The target is a DNA primase/nucleoside triphosphatase C-terminal domain-containing protein from Micrococcaceae, or possibly one domain of it. The site combines a largely hydrophobic helix, the short strand before it and neighbouring loops. The binder is a nanobody, numbered sequentially along its chain.

Target sequence: MGVSKIDRFLSEATAPDQDGDASLRKDQLYGLYTSWCMLNQCIPAAAGEFWSEMKTRRIRSTDSRLRMTGAAAADYILATRPALV

Starting nanobody: QVQLQESGGGLVQTGGSLRLSCKASGRNFKLMVVAWSRQAPGKQREFVASIDGLTSKTYYSGSVKGRFTVSRDNAKETVYLQMNDLKPEDSAVYYCAAGGSGYGDSGPDGGFYWGRGTQVTVSS

Predicted complex (target, then binder):
Amino acid sequence: MGVSKIDRFLSEATAPDQDGDASLRKDQLYGLYTSWCMLNQCIPAAAGEFWSEMKTRRIRSTDSRLRMTGAAAADYILATRPALV
Amino acid sequence: QVQLQESGGGLVQTGGSLRLSCKASGRNFKLMVVAWSRQAPGKQREFVASIDGLTSKTYYSGSVKGRFTVSRDNAKETVYLQMNDLKPEDSAVYYCAAGGSGYGDSGPDGGFYWGRGTQVTVSS
């Protein structure tokens, strides 16, 4: 493959959040990544490895400047709902 | 602060139609991803359809594709789910959910919101 899975994730599940109104927090970006991996039938990298790859792309865990989009965003929102009884 | 309110559920015969509404009032409605899911008794909740905030792209589960249409009206801050050609297996409680992550707003998970659900019952 000519494109890394991390680059596919970023292109398919995120978009720039230029206004800063909807930037994903650290745990949210990793959660979105795991949802994307499940939808694409791949095993997610551990959080440490994931954040190492984000650092090389200048994506900061304290301010990602990314918003979520696509099918992975829908899956992530639904997966985080407290389901209880 | 974002609030979700579903409406439009009810009883309908097989082959009939319903339109559900999810009113998602809040400052950044246009940026939110809004998703519909459903849960029938004894079954796990399943994804139905979603619409992106910025792109307005839509996504559907295979079981509803071609029969259901999700849309949004930004002036009314409302997302709709048009359900056509309804079948008994579509009977469920339908929930809307919205992700405005990054807001740090109210809500237990800091920007994710869930409706209380509306019942859809399709009779044979």

Every structure and binding change here is computed by a model, not measured. At the start, binder Val33, Ala35, Ser37 and Phe47 lie against the target helix at Ala73, Ala74, Ile77 and Leu78, while Phe112 and Trp114 cover its far end. Swaps are always in the binder, and each candidate is built from the current lead, initially this starting design.

The first candidate has serine in place of Asp52 and glutamate in place of Gly110. Its predicted interface is worse than the current lead's. Asp52, in CDR2, hydrogen-bonds to target Thr69 and the Gly70 backbone, while Gly110, in CDR3, only grazes target Gln28. The variant has no reliable pose, so we cannot say what the new residues do.

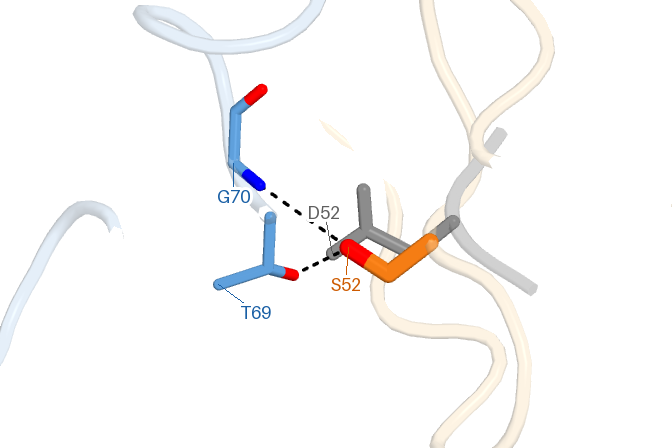
Serine in place of Asp52 near target Thr69 and Gly70, with old side chains gray, new ones orange and target residues blue. In every panel, a dashed line is a polar contact in that particular model; the text goes by what most predictions agree on, which may be fewer bonds.

Should the binder carry phenylalanine in place of Ser50 and histidine in place of Ala97, its predicted affinity holds about steady. Both small residues hardly reach the target. The phenylalanine covers target Thr69, Gly70, Ala73 and Ala74, and the histidine meets Ile77 and Leu78. Added contact need not mean added binding, and neither swap is kept.

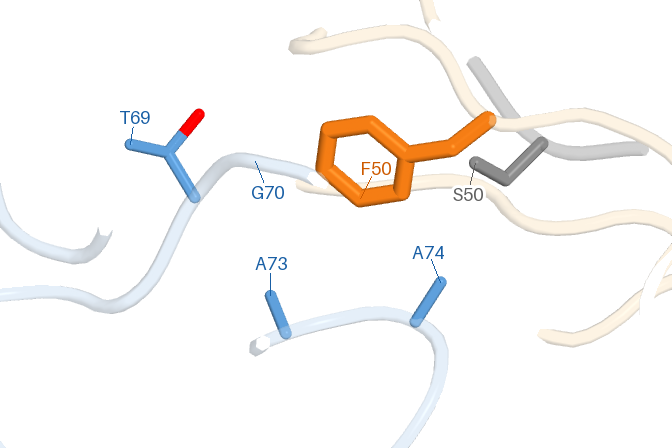
Phenylalanine in place of Ser50, with target Thr69, Gly70, Ala73 and Ala74.

With glutamate in place of Gly99 and isoleucine in place of Gly110, the modelled interaction gains strength. These CDR3 glycines offer little surface. Glu99 now rests against target Met68 and Ile77, while Ile110 meets Ala22, Leu24 and Gln28 and makes a backbone hydrogen bond to Arg25. In CDR1, Lys30 gains a salt bridge to target Asp19, and Met32 reaches Ala22. The pair seems to extend the interface onto this target loop, and the candidate becomes the current lead.

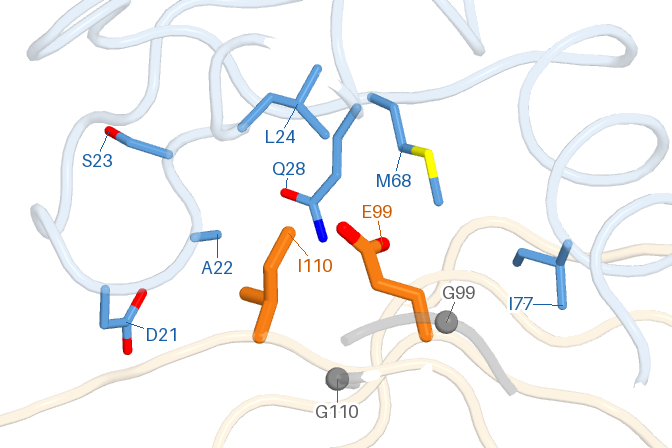
Glutamate in place of Gly99 and isoleucine in place of Gly110, with target Ala22, Leu24, Gln28, Met68 and Ile77.

For isoleucine in place of Lys30 and lysine in place of Pro108, the computed interface is worse than the current lead's. Lys30 forms salt bridges with target Asp19 and Asp21, which uncharged isoleucine cannot do. Pro108 leans on Asp21, whereas the new lysine only brushes it. The positive charge apparently does not serve as well from this CDR3 position.

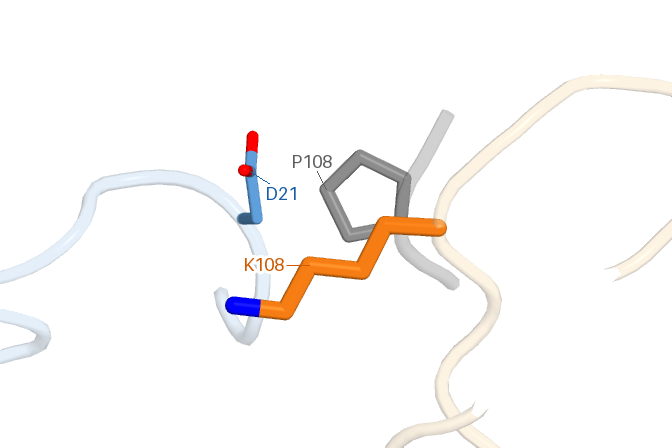
Lysine in place of Pro108, with target Asp21.

Given tyrosine in place of Asp52 and isoleucine in place of Glu99, predicted affinity falls sharply. In the current lead, Asp52 pairs with target Arg67 and hydrogen-bonds to Thr69, and Glu99 lies on Met68 and Ile77. Losing that salt bridge may matter, but the variant has no dependable pose to show us.

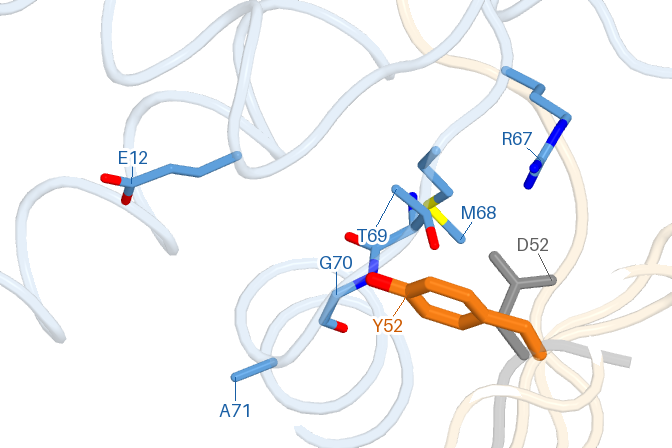
Tyrosine in place of Asp52, laid onto the earlier pose near target Arg67 and Thr69.

The variant with glycine in place of Glu99 and asparagine in place of Ile110 loses much of its modelled strength. Glycine scarcely reaches target Met68 and Ile77, and polar asparagine gives up isoleucine's hold on Ala22 and Leu24. The pose shifts, and binder Lys30 and Met32 lose their links to target Asp19 and Ala22, suggesting that the CDR1 contacts depend on CDR3.

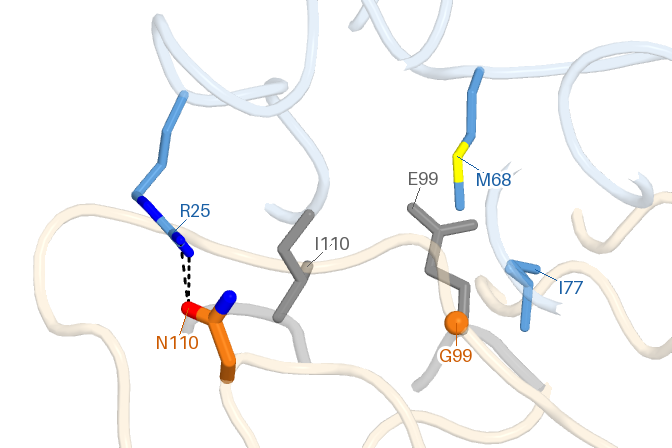
Glycine in place of Glu99 and asparagine in place of Ile110, with target Arg25, Met68 and Ile77.

With glycine in place of Asn28 and leucine in place of Met32, both in CDR1, the predicted interface is far better than the current lead's. Binder position 28 has no steady contact before or after, and leucine sits on target Ala22 as methionine does. Binder Ile110 adds a backbone hydrogen bond to target Gln28, but the contacts hardly explain so large a gain. This candidate is now the current lead.

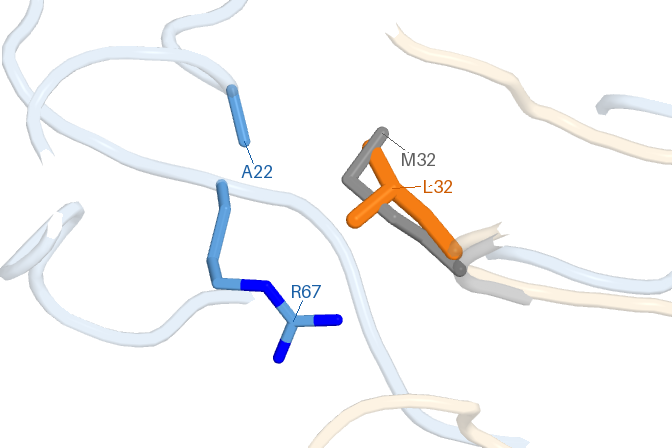
Leucine in place of Met32, with target Ala22 and Arg67.

Should the binder carry glycine in place of both Leu54 and Glu99, its expected affinity drops steeply. Leu54, in CDR2, lies along target Arg67, and Glu99 covers Met68 and Ile77; the glycines leave both patches almost bare. Binder Phe47 also loses target Leu78, and Ser101 its hydrogen bond to the Asp21 backbone. The lost side-chain surface is a plausible cause.

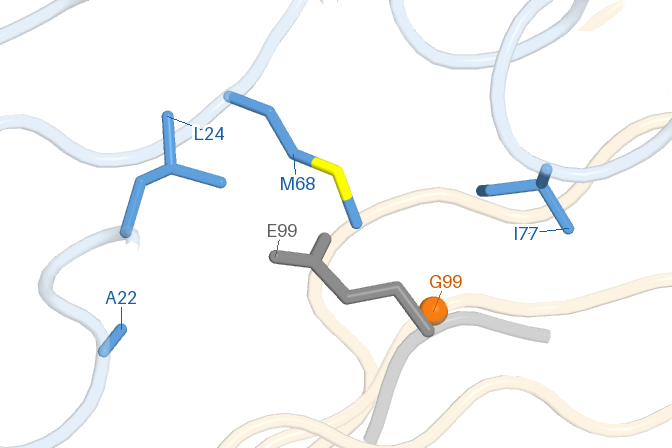
Glycine in place of Glu99, with target Met68 and Ile77.

The interaction modelled for asparagine in place of Lys30 and threonine in place of Tyr59 is much weaker. Asparagine makes neither of lysine's salt bridges to target Asp19 and Asp21. Tyr59, in CDR2, covers target Gly70, which the smaller threonine only skims. Framework Arg45 gains a salt bridge to target Asp75, evidently without compensating, while it and Phe47 lose Leu78.

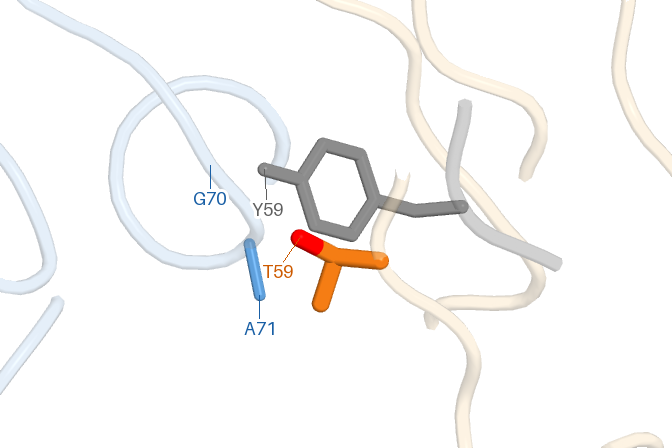
Threonine in place of Tyr59, with target Gly70 and Ala71.

For asparagine in place of Tyr59 and lysine in place of Ser101, the predicted interface is worse than the current lead's. Asn59 contacts target Ala71 instead of Gly70. In CDR3, Lys101 trades serine's hydrogen bond to the target Asp21 backbone for a salt bridge with that residue. Binder Asp109, however, loses its bridge to target Arg25, and Leu32 leaves Ala22, so the new pairing may cost more than it brings.

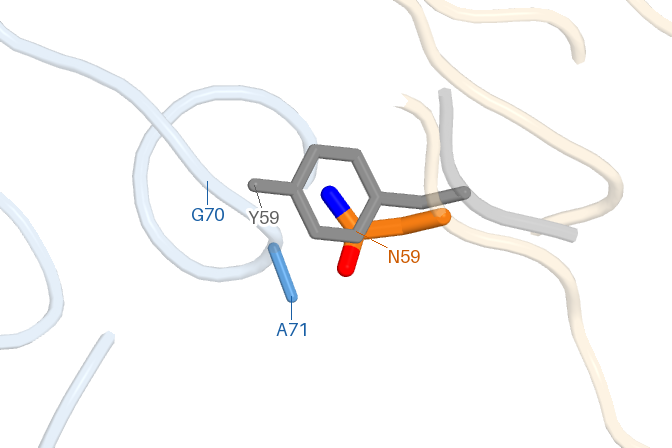
Asparagine in place of Tyr59, with target Gly70 and Ala71.

With asparagine in place of Ser50 and tryptophan in place of Asp52, computed affinity falls a long way. Ser50 contributes little contact, but tryptophan removes the charge facing target Arg67 and adds considerable bulk beside Thr69. No trustworthy pose emerges, as with the other replacements of Asp52. That pattern implicates the aspartate, although it is never swapped alone.

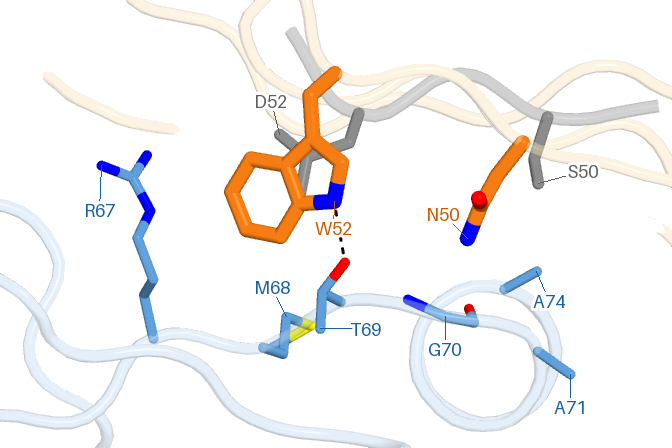
Asparagine in place of Ser50 and tryptophan in place of Asp52, with target Arg67, Thr69 and Ala74.

The variant with methionine in place of Leu32 and arginine in place of Ser101 loses a great deal of predicted strength. Arginine bridges to target Asp17, Asp19 and Asp21, which looks attractive. Yet binder Lys30 loses Asp21, Ile110 loses its backbone bond to target Arg25, and Met32 misses Ala22. A long cation at 101 may disturb the existing arrangement, though the return to methionine could also be responsible.

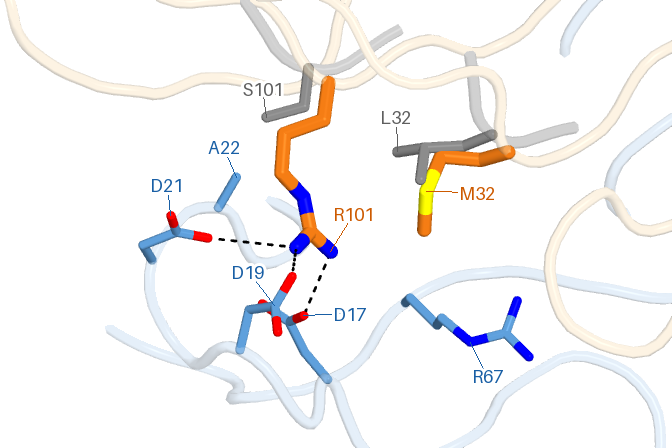
Methionine in place of Leu32 and arginine in place of Ser101, with target Asp17, Asp19, Asp21, Ala22 and Arg67.

For aspartate in place of both Thr55 and Glu99, the modelled interface is far worse than the current lead's. Thr55, in CDR2, has no steady partner, whereas Asp55 bridges to target Arg67. The shorter Asp99 still touches target Met68 and Ile77. Only the contact of binder Phe47 with target Leu78 disappears, which leaves the size of the drop largely unexplained.

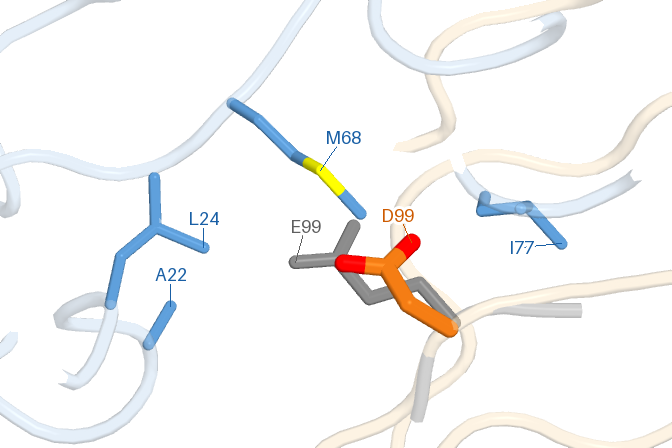
Aspartate in place of Glu99, with target Met68 and Ile77.

Should the binder carry serine in place of Lys30 and alanine in place of Ile110, its predicted affinity declines steeply. Neither small residue holds a steady contact. The salt bridges to target Asp19 and Asp21 go, as do the contact with Ala22 and the backbone bonds to Arg25 and Gln28. Alanine has the same backbone atoms, so isoleucine's side chain may help position them.

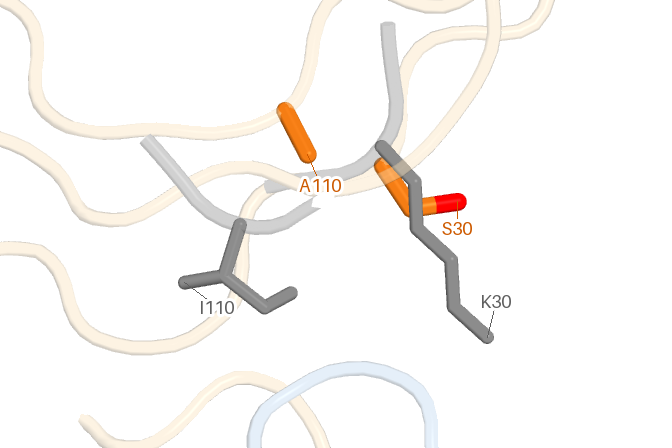
Serine in place of Lys30 and alanine in place of Ile110, with no target residue near enough to be drawn.

The computed interaction with methionine in place of Val33 and phenylalanine in place of Ser50 is far weaker. Val33, in CDR1, fits against target Ala73 and Ile77, but the longer methionine goes to Met68 and Thr69. Phe50 takes up Ala73 and Ala74, while binder Ala35 and Phe47 lose Ala74. Since Phe50 is tolerated alongside His97 in the starting design, we suspect the methionine or crowding by the pair.

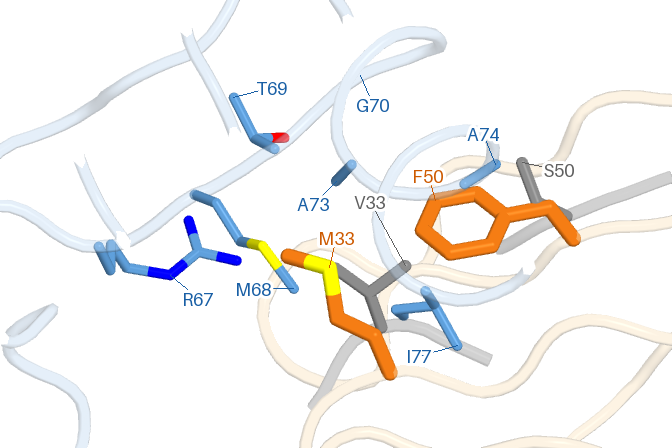
Methionine in place of Val33 and phenylalanine in place of Ser50, with target Met68, Thr69, Ala73, Ala74 and Ile77.

With isoleucine in place of Tyr59 and alanine in place of Gly100, the predicted interface is better than the current lead's. Isoleucine keeps tyrosine's contact with target Gly70 and adds Ala71; such small residues plausibly suit a compact hydrophobic partner. Position 100 has no steady target contact either way, though alanine might stiffen CDR3. Both swaps pass into the new current lead.

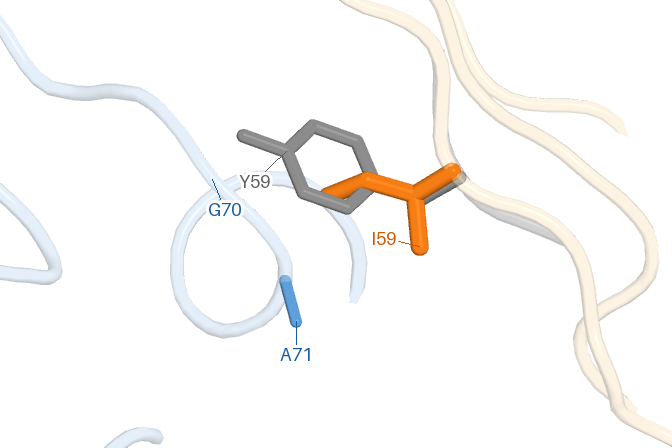
Isoleucine in place of Tyr59, with target Gly70 and Ala71.

Given phenylalanine in place of Ser50 and tryptophan in place of Phe112, expected affinity falls markedly. Trp112, in CDR3, touches the same target residues as phenylalanine: Met68, Tyr76, Ile77 and Thr80. Phe50 adds Thr69, Gly70 and Ala74, but binder Val33 loses target Ala73 and Ile77, and Phe47 loses Leu78. Together, the larger rings may push their neighbours off the helix.

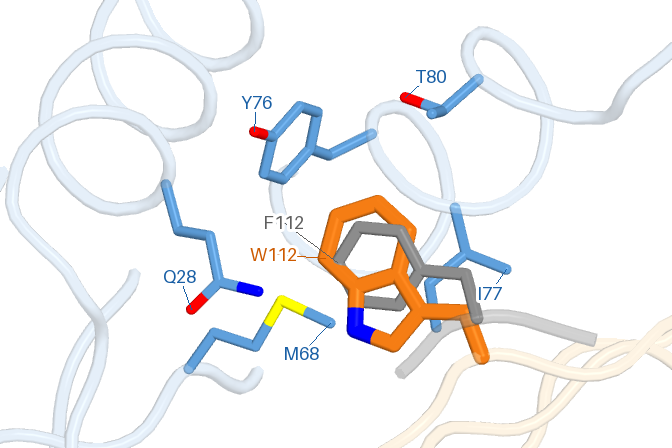
Tryptophan in place of Phe112, with target Met68, Tyr76, Ile77 and Thr80.

The variant with glycine in place of Ala35 and aspartate in place of Ser101 loses much of its modelled strength. Glycine lacks the methyl group that meets target Ala74. Asp101 drops the hydrogen bond to the target Asp21 backbone and is probably repelled by that acidic loop. Binder Lys30 also loses both salt bridges, and Leu32 leaves target Ala22.

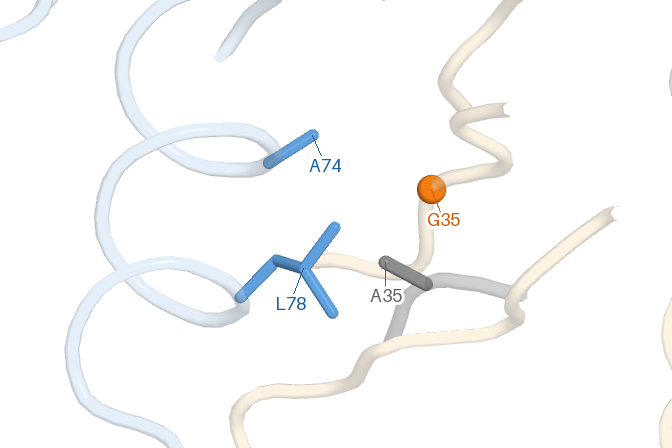
Glycine in place of Ala35, with target Ala74 and Leu78.

The best design overall carries Gly28, Leu32, Ile59, Glu99, Ala100 and Ile110. It is predicted to bind far better than the start, with a confidently modelled interface.

Final nanobody: QVQLQESGGGLVQTGGSLRLSCKASGRGFKLLVVAWSRQAPGKQREFVASIDGLTSKTIYSGSVKGRFTVSRDNAKETVYLQMNDLKPEDSAVYYCAAEASGYGDSGPDIGFYWGRGTQVTVSS

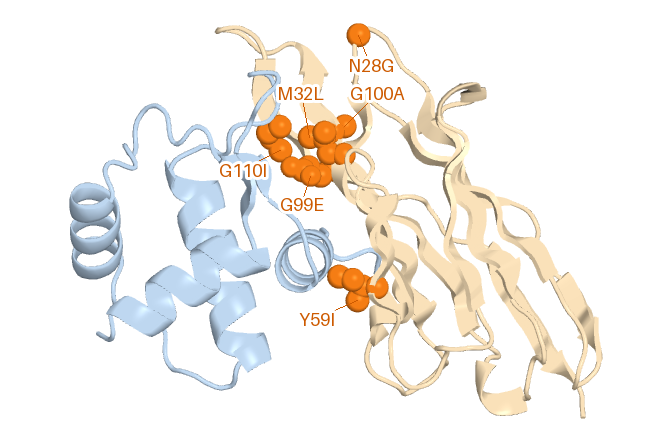
The final complex, with the target pale blue, the binder pale orange and side chains that differ from the start as orange spheres.

What does this target want? Because the swaps come in pairs, preferences at single positions are inferences. Along the target helix, the predictions favor a close, mostly hydrophobic fit from binder Val33, Ala35, Phe47, Ile59, Phe112 and Trp114. At the target strand, they favor a small acid at binder position 52 for Arg67 and Thr69, leucine at 54, and the reach of glutamate at 99 across Met68 and Ile77. At the target's acidic loop, they favor a positive charge at binder position 30, a small neutral serine at 101, and branched hydrophobic side chains at 32 and 110 beside Ala22.

The predictions argue against replacing Asp52 or Lys30, shrinking Glu99 or Ile110, putting either charge at 101, and adding bulk at 50 together with 33 or 112. Above all, they discourage gaining a salt bridge or an aromatic contact at the expense of the contacts already in place.